The target was cytidine deaminase: MPDQVSIEAQNNSYCPYSHFKVGAALLTANGAVFTGANVENVIYGSSVTAAEVAVYKAVSEGEQTFSAIAVMSSGGDFAYPCGSDRQKISEFGLDTRVVVSNGSEMKVTTIRDLLPNSFGPTDLA

The starting binder was a nanobody, numbered sequentially along its chain: QVQLVESGGGLVRPGGSLRLSCAASGSISGLLSEGWYRQAPGKQRELVARIFIDGTTNYADSVKGRFTISRDNAKNAVYLQMNSLKPEDTAVYYCNALLVGRPLRLYWGQGTQVTVSS

Co-folded model of the target and the binder:
Amino acid sequence: MPDQVSIEAQNNSYCPYSHFKVGAALLTANGAVFTGANVENVIYGSSVTAAEVAVYKAVSEGEQTFSAIAVMSSGGDFAYPCGSDRQKISEFGLDTRVVVSNGSEMKVTTIRDLLPNSFGPTDLA
Amino acid sequence: QVQLVESGGGLVRPGGSLRLSCAASGSISGLLSEGWYRQAPGKQRELVARIFIDGTTNYADSVKGRFTISRDNAKNAVYLQMNSLKPEDTAVYYCNALLVGRPLRLYWGQGTQVTVSS
Repeated sequence: MPDQVSIEAQNNSYCPYSHFKVGAALLTANGAVFTGANVENVIYGSSVTAAEVAVYKAVSEGEQTFSAIAVMSSGGDFAYPCGSDRQKISEFGLDTRVVVSNGSEMKVTTIRDLLPNSFGPTDLA
Repeated sequence: QVQLVESGGGLVRPGGSLRLSCAASGSISGLLSEGWYRQAPGKQRELVARIFIDGTTNYADSVKGRFTISRDNAKNAVYLQMNSLKPEDTAVYYCNALLVGRPLRLYWGQGTQVTVSS
């Protein structure tokens, strides 16, 4: 068993339009790690985010309880999950940690903090 | 780099207690979580307990109420207090640490044997 495992999921990104590589690592309650990278489409509504890929991989493998999702970017800016991703992650719990890193700095919050009460029935679930 | 060194394993009778320690050396910048996993012969490694930097914890269902994970930030050490030990707790216990950065890094210790036998 290796004494160190390095994960750079963003390197598997398909981002020919934005050139912005994003990776995600989803840590489940059972201790598994699922990775994802963004996959862009020329029609942006058909693009999928790194976080979506990681969540979908975990769920398709039977893991539905999440402890944390880390989002990594290739640039100097943090890549927070978008509102749609926050909603998708929230389906499996509001206490899931969201960890964002630009490669040198880390910030930690929760889905609960990123998806606060607002107008609309989905914001009160 | 980070090195993790476990200690506290051993042989104990059913119903007994052990306390595992995991000391980290090196820079822990970006530390998100630390945990204990175990692997019995012929079985897959499984999460036993995890503690996040915000102090919250997760436990495997099989150890809830019996095991407690804690962290001493001053010593860069994480502990697993194991009470009411059962033969099925017999395994090699591994400490790990997850550091967020580029790359995201998952470090493992060498393991310490815990044997619960009458």

Every structure and binding outcome described here came from computation, not experiment.

## Candidate 1: T56V, P103G, L104Y

Together, T56V, P103G and L104Y were predicted to stabilize the complex. In the binder's CDR3 loop, Tyr104 kept leucine's backbone hydrogen bond with target Ile7 and reached target Ala25, Val33 and Thr35, while Gly103 gave up proline's packing against target Ser6 and Glu8. In CDR2, Val56 rested against target Arg97 instead of hydrogen-bonding to it. The broader aromatic contact may have helped, though no substitution was tested alone. This candidate became the template for further changes.

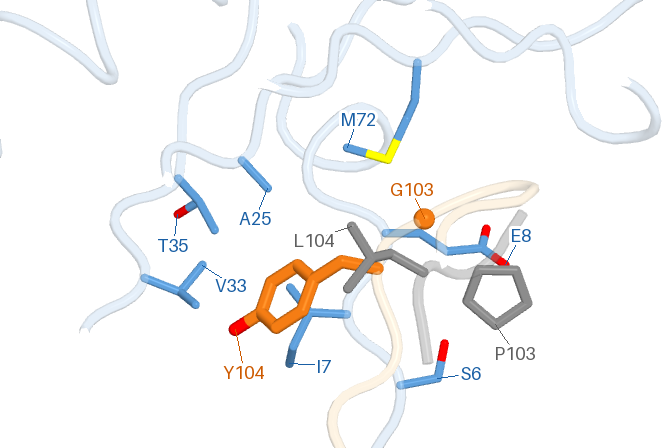
L104Y and P103G (old side chains gray, new orange) beside target Ile7, Glu8, Ala25 and Val33 (blue). Dashes in these pictures mark polar contacts in a single prediction; the text counts only contacts that most of the models share.

## Candidate 2: L32F

L32F was predicted to diminish binding sharply. Leu32 in CDR1 had packed against target Val99, and with phenylalanine there, no reliable binding arrangement emerged. The ring may have been too bulky for this site.

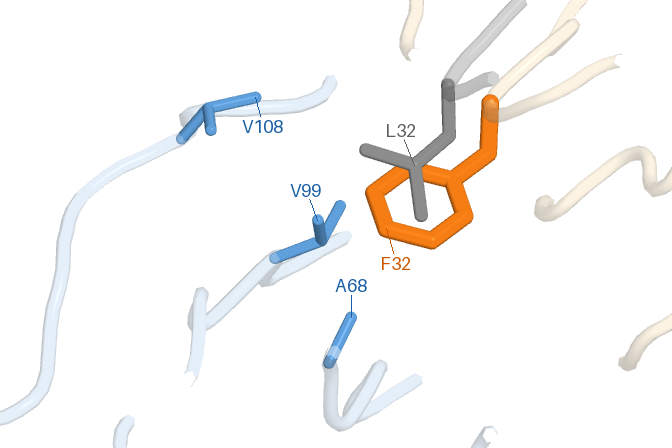
L32F near target Ala68, Val99 and Val108.

## Candidate 3: R50S, V100S

Pairing R50S with V100S was predicted to destabilize the complex severely, leaving the binder's position uncertain. Binder Arg50 had hydrogen-bonded to target Thr28, Ala29 and Ser67, and binder Val100 had covered target Ala70, Met72 and Val99. Small, polar serine probably suited that hydrophobic patch poorly, but either substitution could have been responsible.

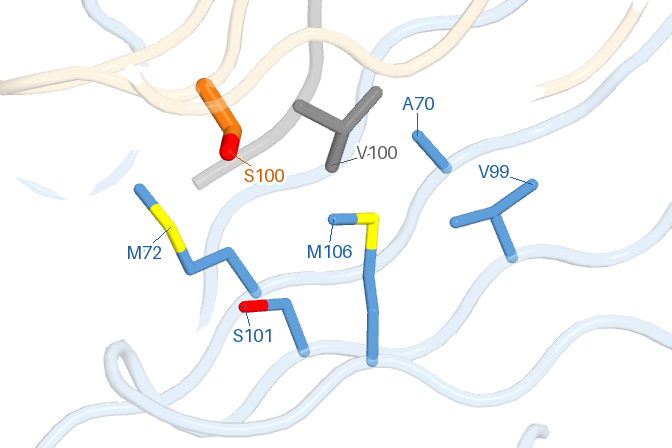
V100S beside target Ala70, Met72 and Val99.

## Candidate 4: D54W

D54W was predicted to diminish binding greatly, and gave no dependable model of the complex. Asp54 in CDR2 had formed a salt bridge with target Arg97, a pairing that bulky, neutral tryptophan could not reproduce.

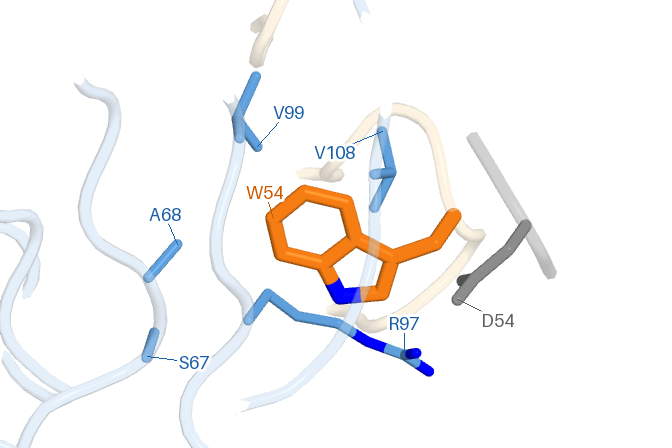
D54W near target Ser67 and Arg97.

## Candidate 5: S33K

A large destabilization was predicted for S33K. Ser33 in CDR1 had only grazed target Leu27, so lost contacts did not explain why the binder could no longer be placed reliably. There may have been no room for a long, charged side chain.

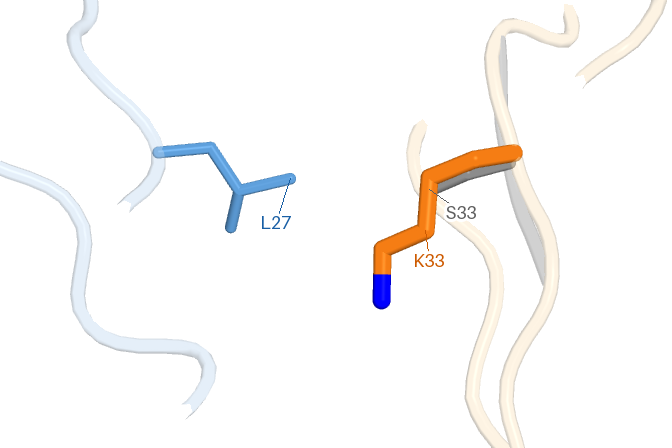
S33K beside target Leu27.

## Candidate 6: R102N, Y107H

R102N with Y107H was predicted to diminish binding steeply, and the bound geometry was unresolved. Binder Arg102 had made a salt bridge with target Glu8, whereas binder Tyr107 had merely brushed target Asp3 and Gln4. Losing the charge was a plausible but unisolated cause.

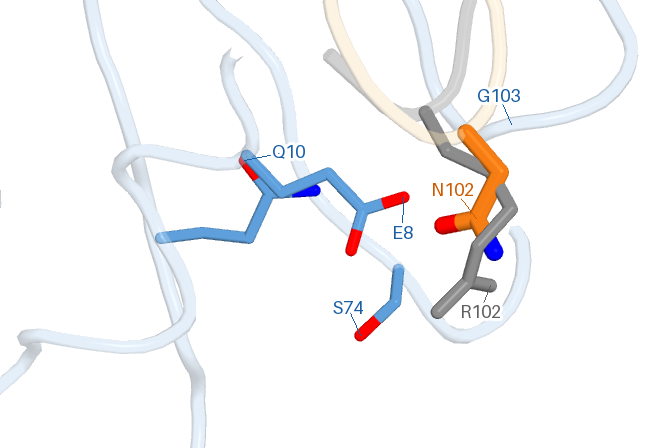
R102N near target Glu8, Gln10 and Gly103.

## Candidate 7: D54N, G101P

D54N and G101P were together predicted to destabilize the complex strongly, with no convincing fit. Asparagine removed the charge facing target Arg97, while proline, which restricts the backbone and lacks an amide hydrogen, may have disrupted the hydrogen bond between binder Gly101 and target Ser101.

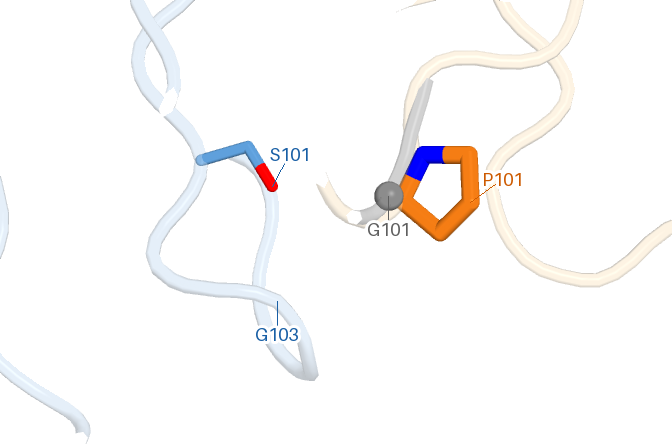
G101P, laid onto the template's pose, near target Ser101 and Gly103.

## Candidate 8: R102F

R102F was predicted to diminish binding. Phenylalanine lay against target Gln10 and Ser74, but arginine's salt bridge to target Glu8 and backbone hydrogen bond to Gln10 disappeared. At this polar site, aromatic packing apparently did not repay the loss.

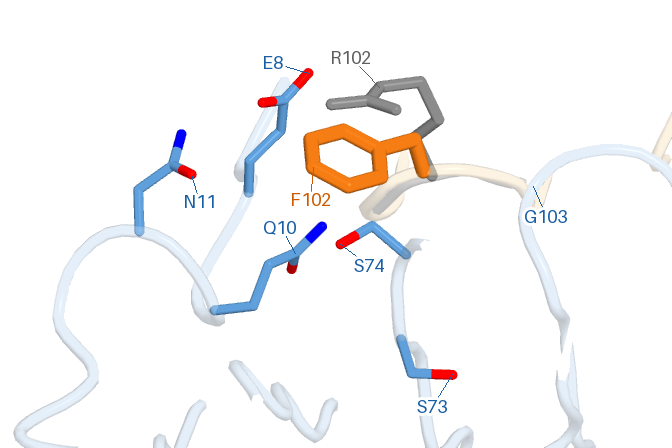
R102F among target Glu8, Gln10 and Ser74.

## Candidate 9: R50K, V56L, G101I

The combination of R50K, V56L and G101I was predicted to destabilize the complex greatly, and yielded no trustworthy structure. Lysine offered fewer hydrogen-bonding options toward target Thr28, Ala29 and Ser67, leucine added bulk beside target Arg97, and isoleucine may have crowded target Ser101. Their effects could not be separated.

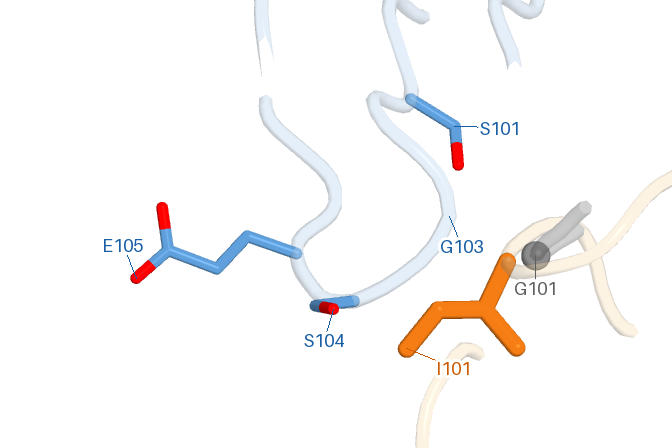
G101I near target Ser101, Gly103 and Ser104.

## Candidate 10: L32F, G103S

Much diminished binding was predicted for L32F with G103S, again without a settled orientation. Binder Gly103 had made only glancing contacts around target Glu8. The phenylalanine near target Val99 could account for the result, having had a similar effect alone.

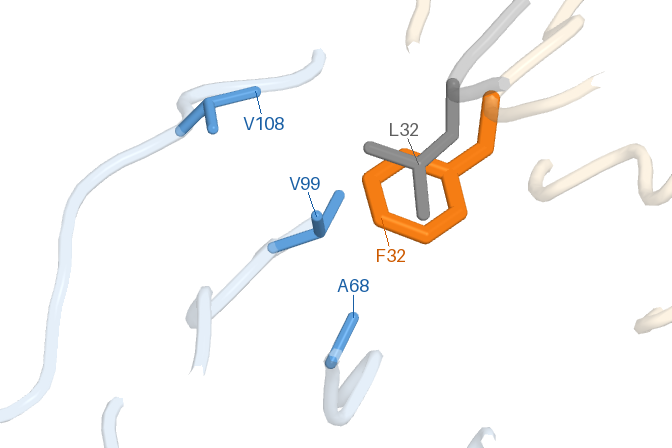
L32F beside target Ala68, Val99 and Val108.

## Candidate 11: Y104E, L106Y

Y104E plus L106Y was predicted to destabilize the complex severely, and no credible interface formed. Glutamate probably fitted poorly where binder Tyr104 had covered the nonpolar target residues Ile7, Ala25 and Val33. Enlarging binder Leu106, which had skimmed target Gln4, may also have contributed.

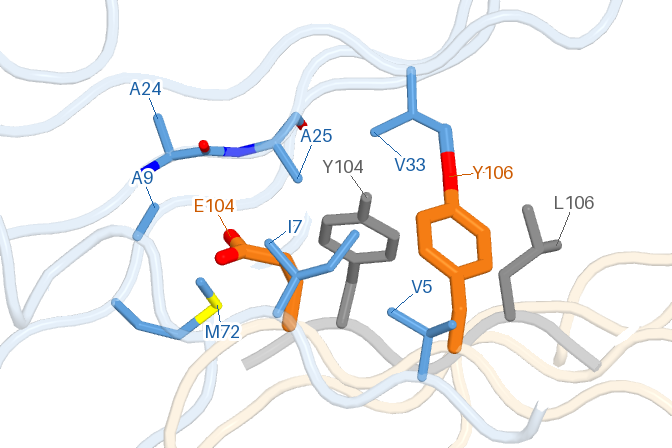
Y104E and L106Y near target Val5, Ile7, Ala25 and Val33.

## Candidate 12: L31Q, V56Q

L31Q and V56Q were jointly predicted to diminish binding. Binder residue 31 stayed in marginal contact with target Met106, and binder Gln56 replaced packing against target Arg97 with a hydrogen bond. Packing was both gained and lost elsewhere, so the contacts offered no clear explanation.

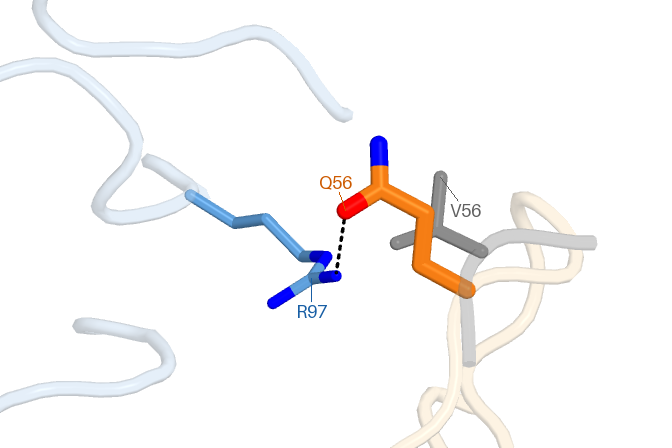
V56Q beside target Arg97.

## Candidate 13: L99G, R105T

L99G with R105T was predicted to boost binding. Where binder Arg105 had simply leaned on target Ser6, threonine hydrogen-bonded to it and also packed against target Gln4. Threonine's preference for extended backbones may have suited this target strand. Binder residue 99 had no persistent target contact in either form, though an indirect effect remained possible. Both substitutions entered the template.

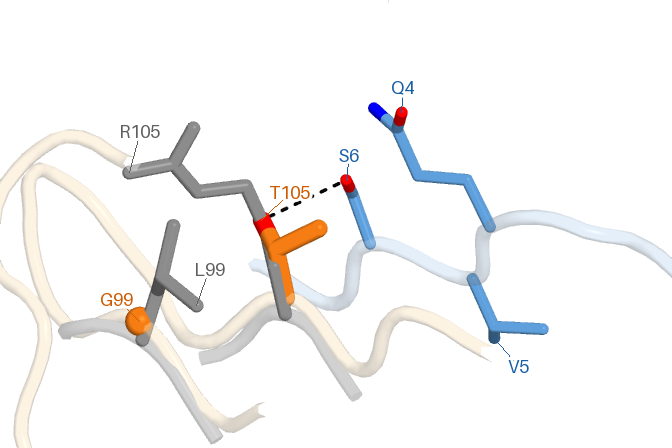
R105T and L99G with target Gln4, Val5 and Ser6.

## Candidate 14: G103S, L106I

Combining G103S and L106I was predicted to destabilize the complex. Binder Ile106 retained the backbone hydrogen bond with target Val5, Ser103 settled against target Glu8, and binder Tyr104 shifted its packing from target Ile7 to Met72. Replacing glycine may have strained the loop, although the contacts did not establish this.

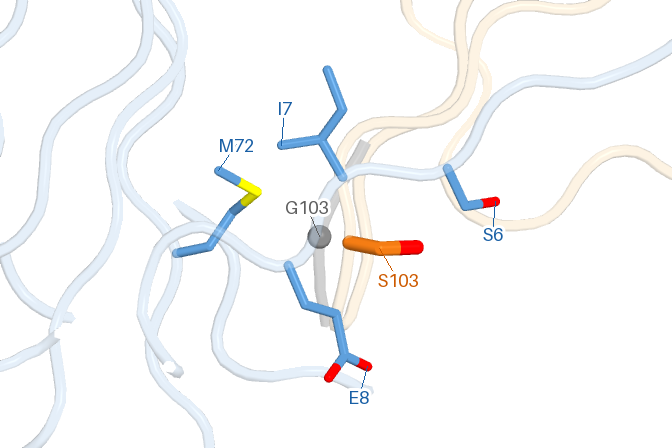
G103S near target Ile7, Glu8 and Met72.

## Candidate 15: L32Y, T105V

L32Y with T105V was predicted to diminish binding drastically, leaving no well-defined complex. Tyrosine again put a ring at binder position 32, by target Val99, and valine lacked the hydroxyl with which binder Thr105 had probably engaged target Ser6. Either could have mattered.

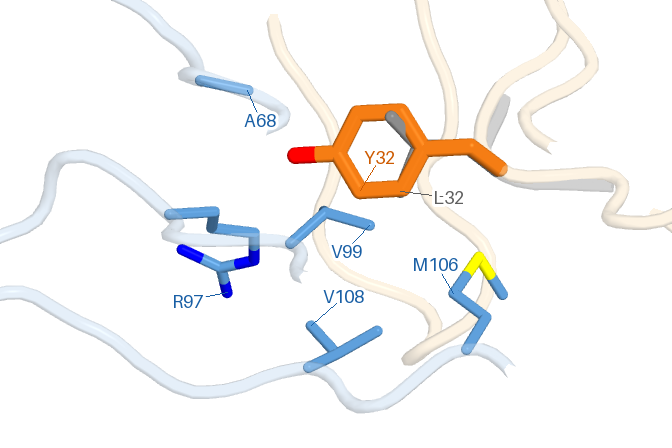
L32Y near target Ala68, Val99 and Met106.

## Candidate 16: V56D, G103V

V56D and G103V were predicted to destabilize the complex greatly. Binder Asp56 gained a salt bridge with target Arg97, and Val103 packed against target Glu8. Among other shifts, however, binder Arg50 lost its hydrogen bond to target Ser67 and binder Val100 lost contact with target Met72. A branched residue in place of glycine may have distorted CDR3, and the new charge pair did not rescue the design.

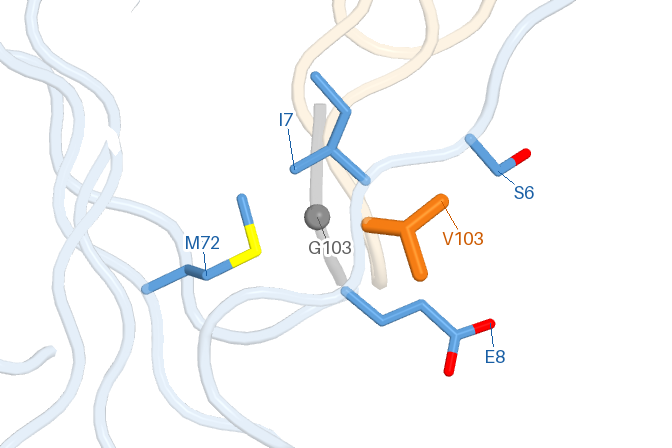
G103V beside target Ile7, Glu8 and Met72.

## Candidate 17: R50M

R50M was predicted to stabilize the complex. Methionine preserved the packing against target Leu27 while giving up hydrogen bonds to target Thr28 and Ser67, and binder Asn58 gained one to the backbone of target Ala29. A long, neutral chain may have supplied the useful contact without the cost of partly burying a charge. The substitution was carried forward.

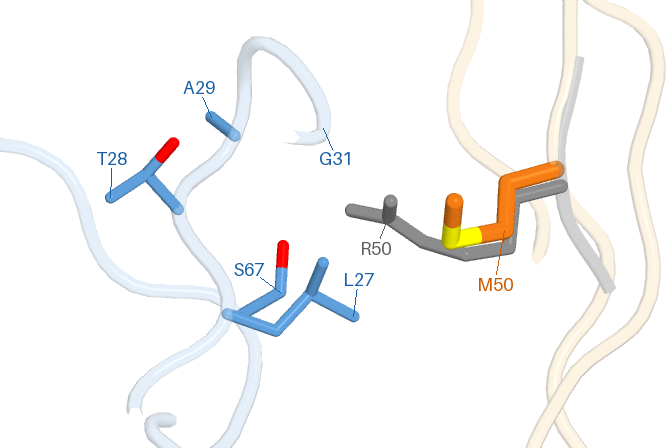
R50M among target Leu27, Thr28, Ala29 and Ser67.

## Candidate 18: L98Q, L106I

A boost in binding was predicted for L98Q with L106I. Binder Ile106 kept its backbone bond with target Val5 and added packing against target Val33, while Gln98 touched the target only lightly. Binder Tyr104 exchanged packing against target Ile7 and Thr35 for Ala70 and Met72. A closer hydrophobic fit was plausible, though neither substitution could be credited alone. Both were retained.

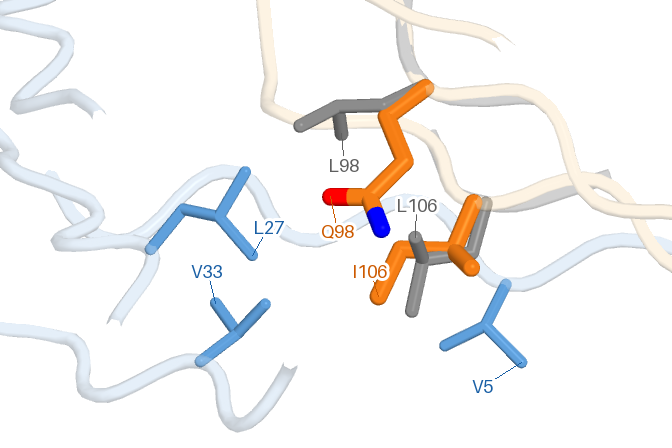
L106I and L98Q near target Val5, Leu27 and Val33.

## The resulting design

Candidate 18 was the best overall, and was predicted to bind far better than the starting nanobody. It carried R50M, T56V, L98Q, L99G, P103G, L104Y, R105T and L106I.

Its sequence was: QVQLVESGGGLVRPGGSLRLSCAASGSISGLLSEGWYRQAPGKQRELVAMIFIDGVTNYADSVKGRFTISRDNAKNAVYLQMNSLKPEDTAVYYCNAQGVGRGYTIYWGQGTQVTVSS

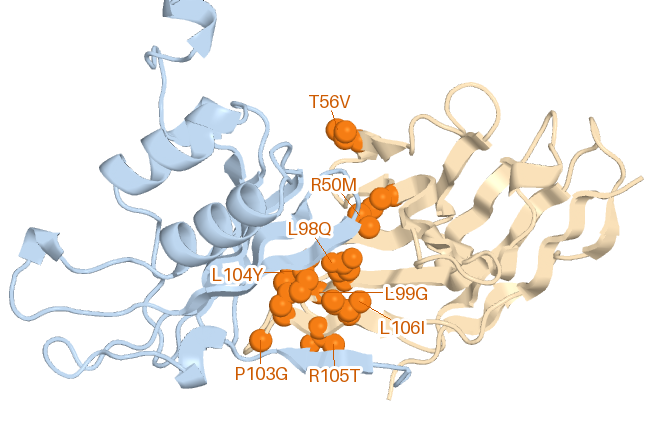
The whole final complex, with the target pale blue, the binder pale orange and the substituted side chains as orange spheres.

The predictions favored a binder that ran alongside the target's N-terminal strand, pairing the backbones of binder residues 104, 106 and 108 with target Ile7, Val5 and Asp3. Binder Leu32, Val100, Tyr104 and Ile106 covered the hydrophobic strand surface that included target Ala25, Val33, Ala70, Met72 and Val99. Binder Phe52 lay against target Leu27, where methionine was preferred to arginine at binder position 50.

Around this surface, the favored designs kept an acidic binder Asp54 opposite target Arg97, a hydroxyl-bearing Thr105 beside target Ser6, and Arg102 near target Gln10, although its salt bridge to target Glu8 was absent from the final model. The predictions argued against aromatic rings at binder positions 32, 54 and 102, and against lysine at 33. Less certainly, because the substitutions came in combinations, they disfavored serine at 100, glutamate at 104 and replacement of the binder's glycines at 101 and 103.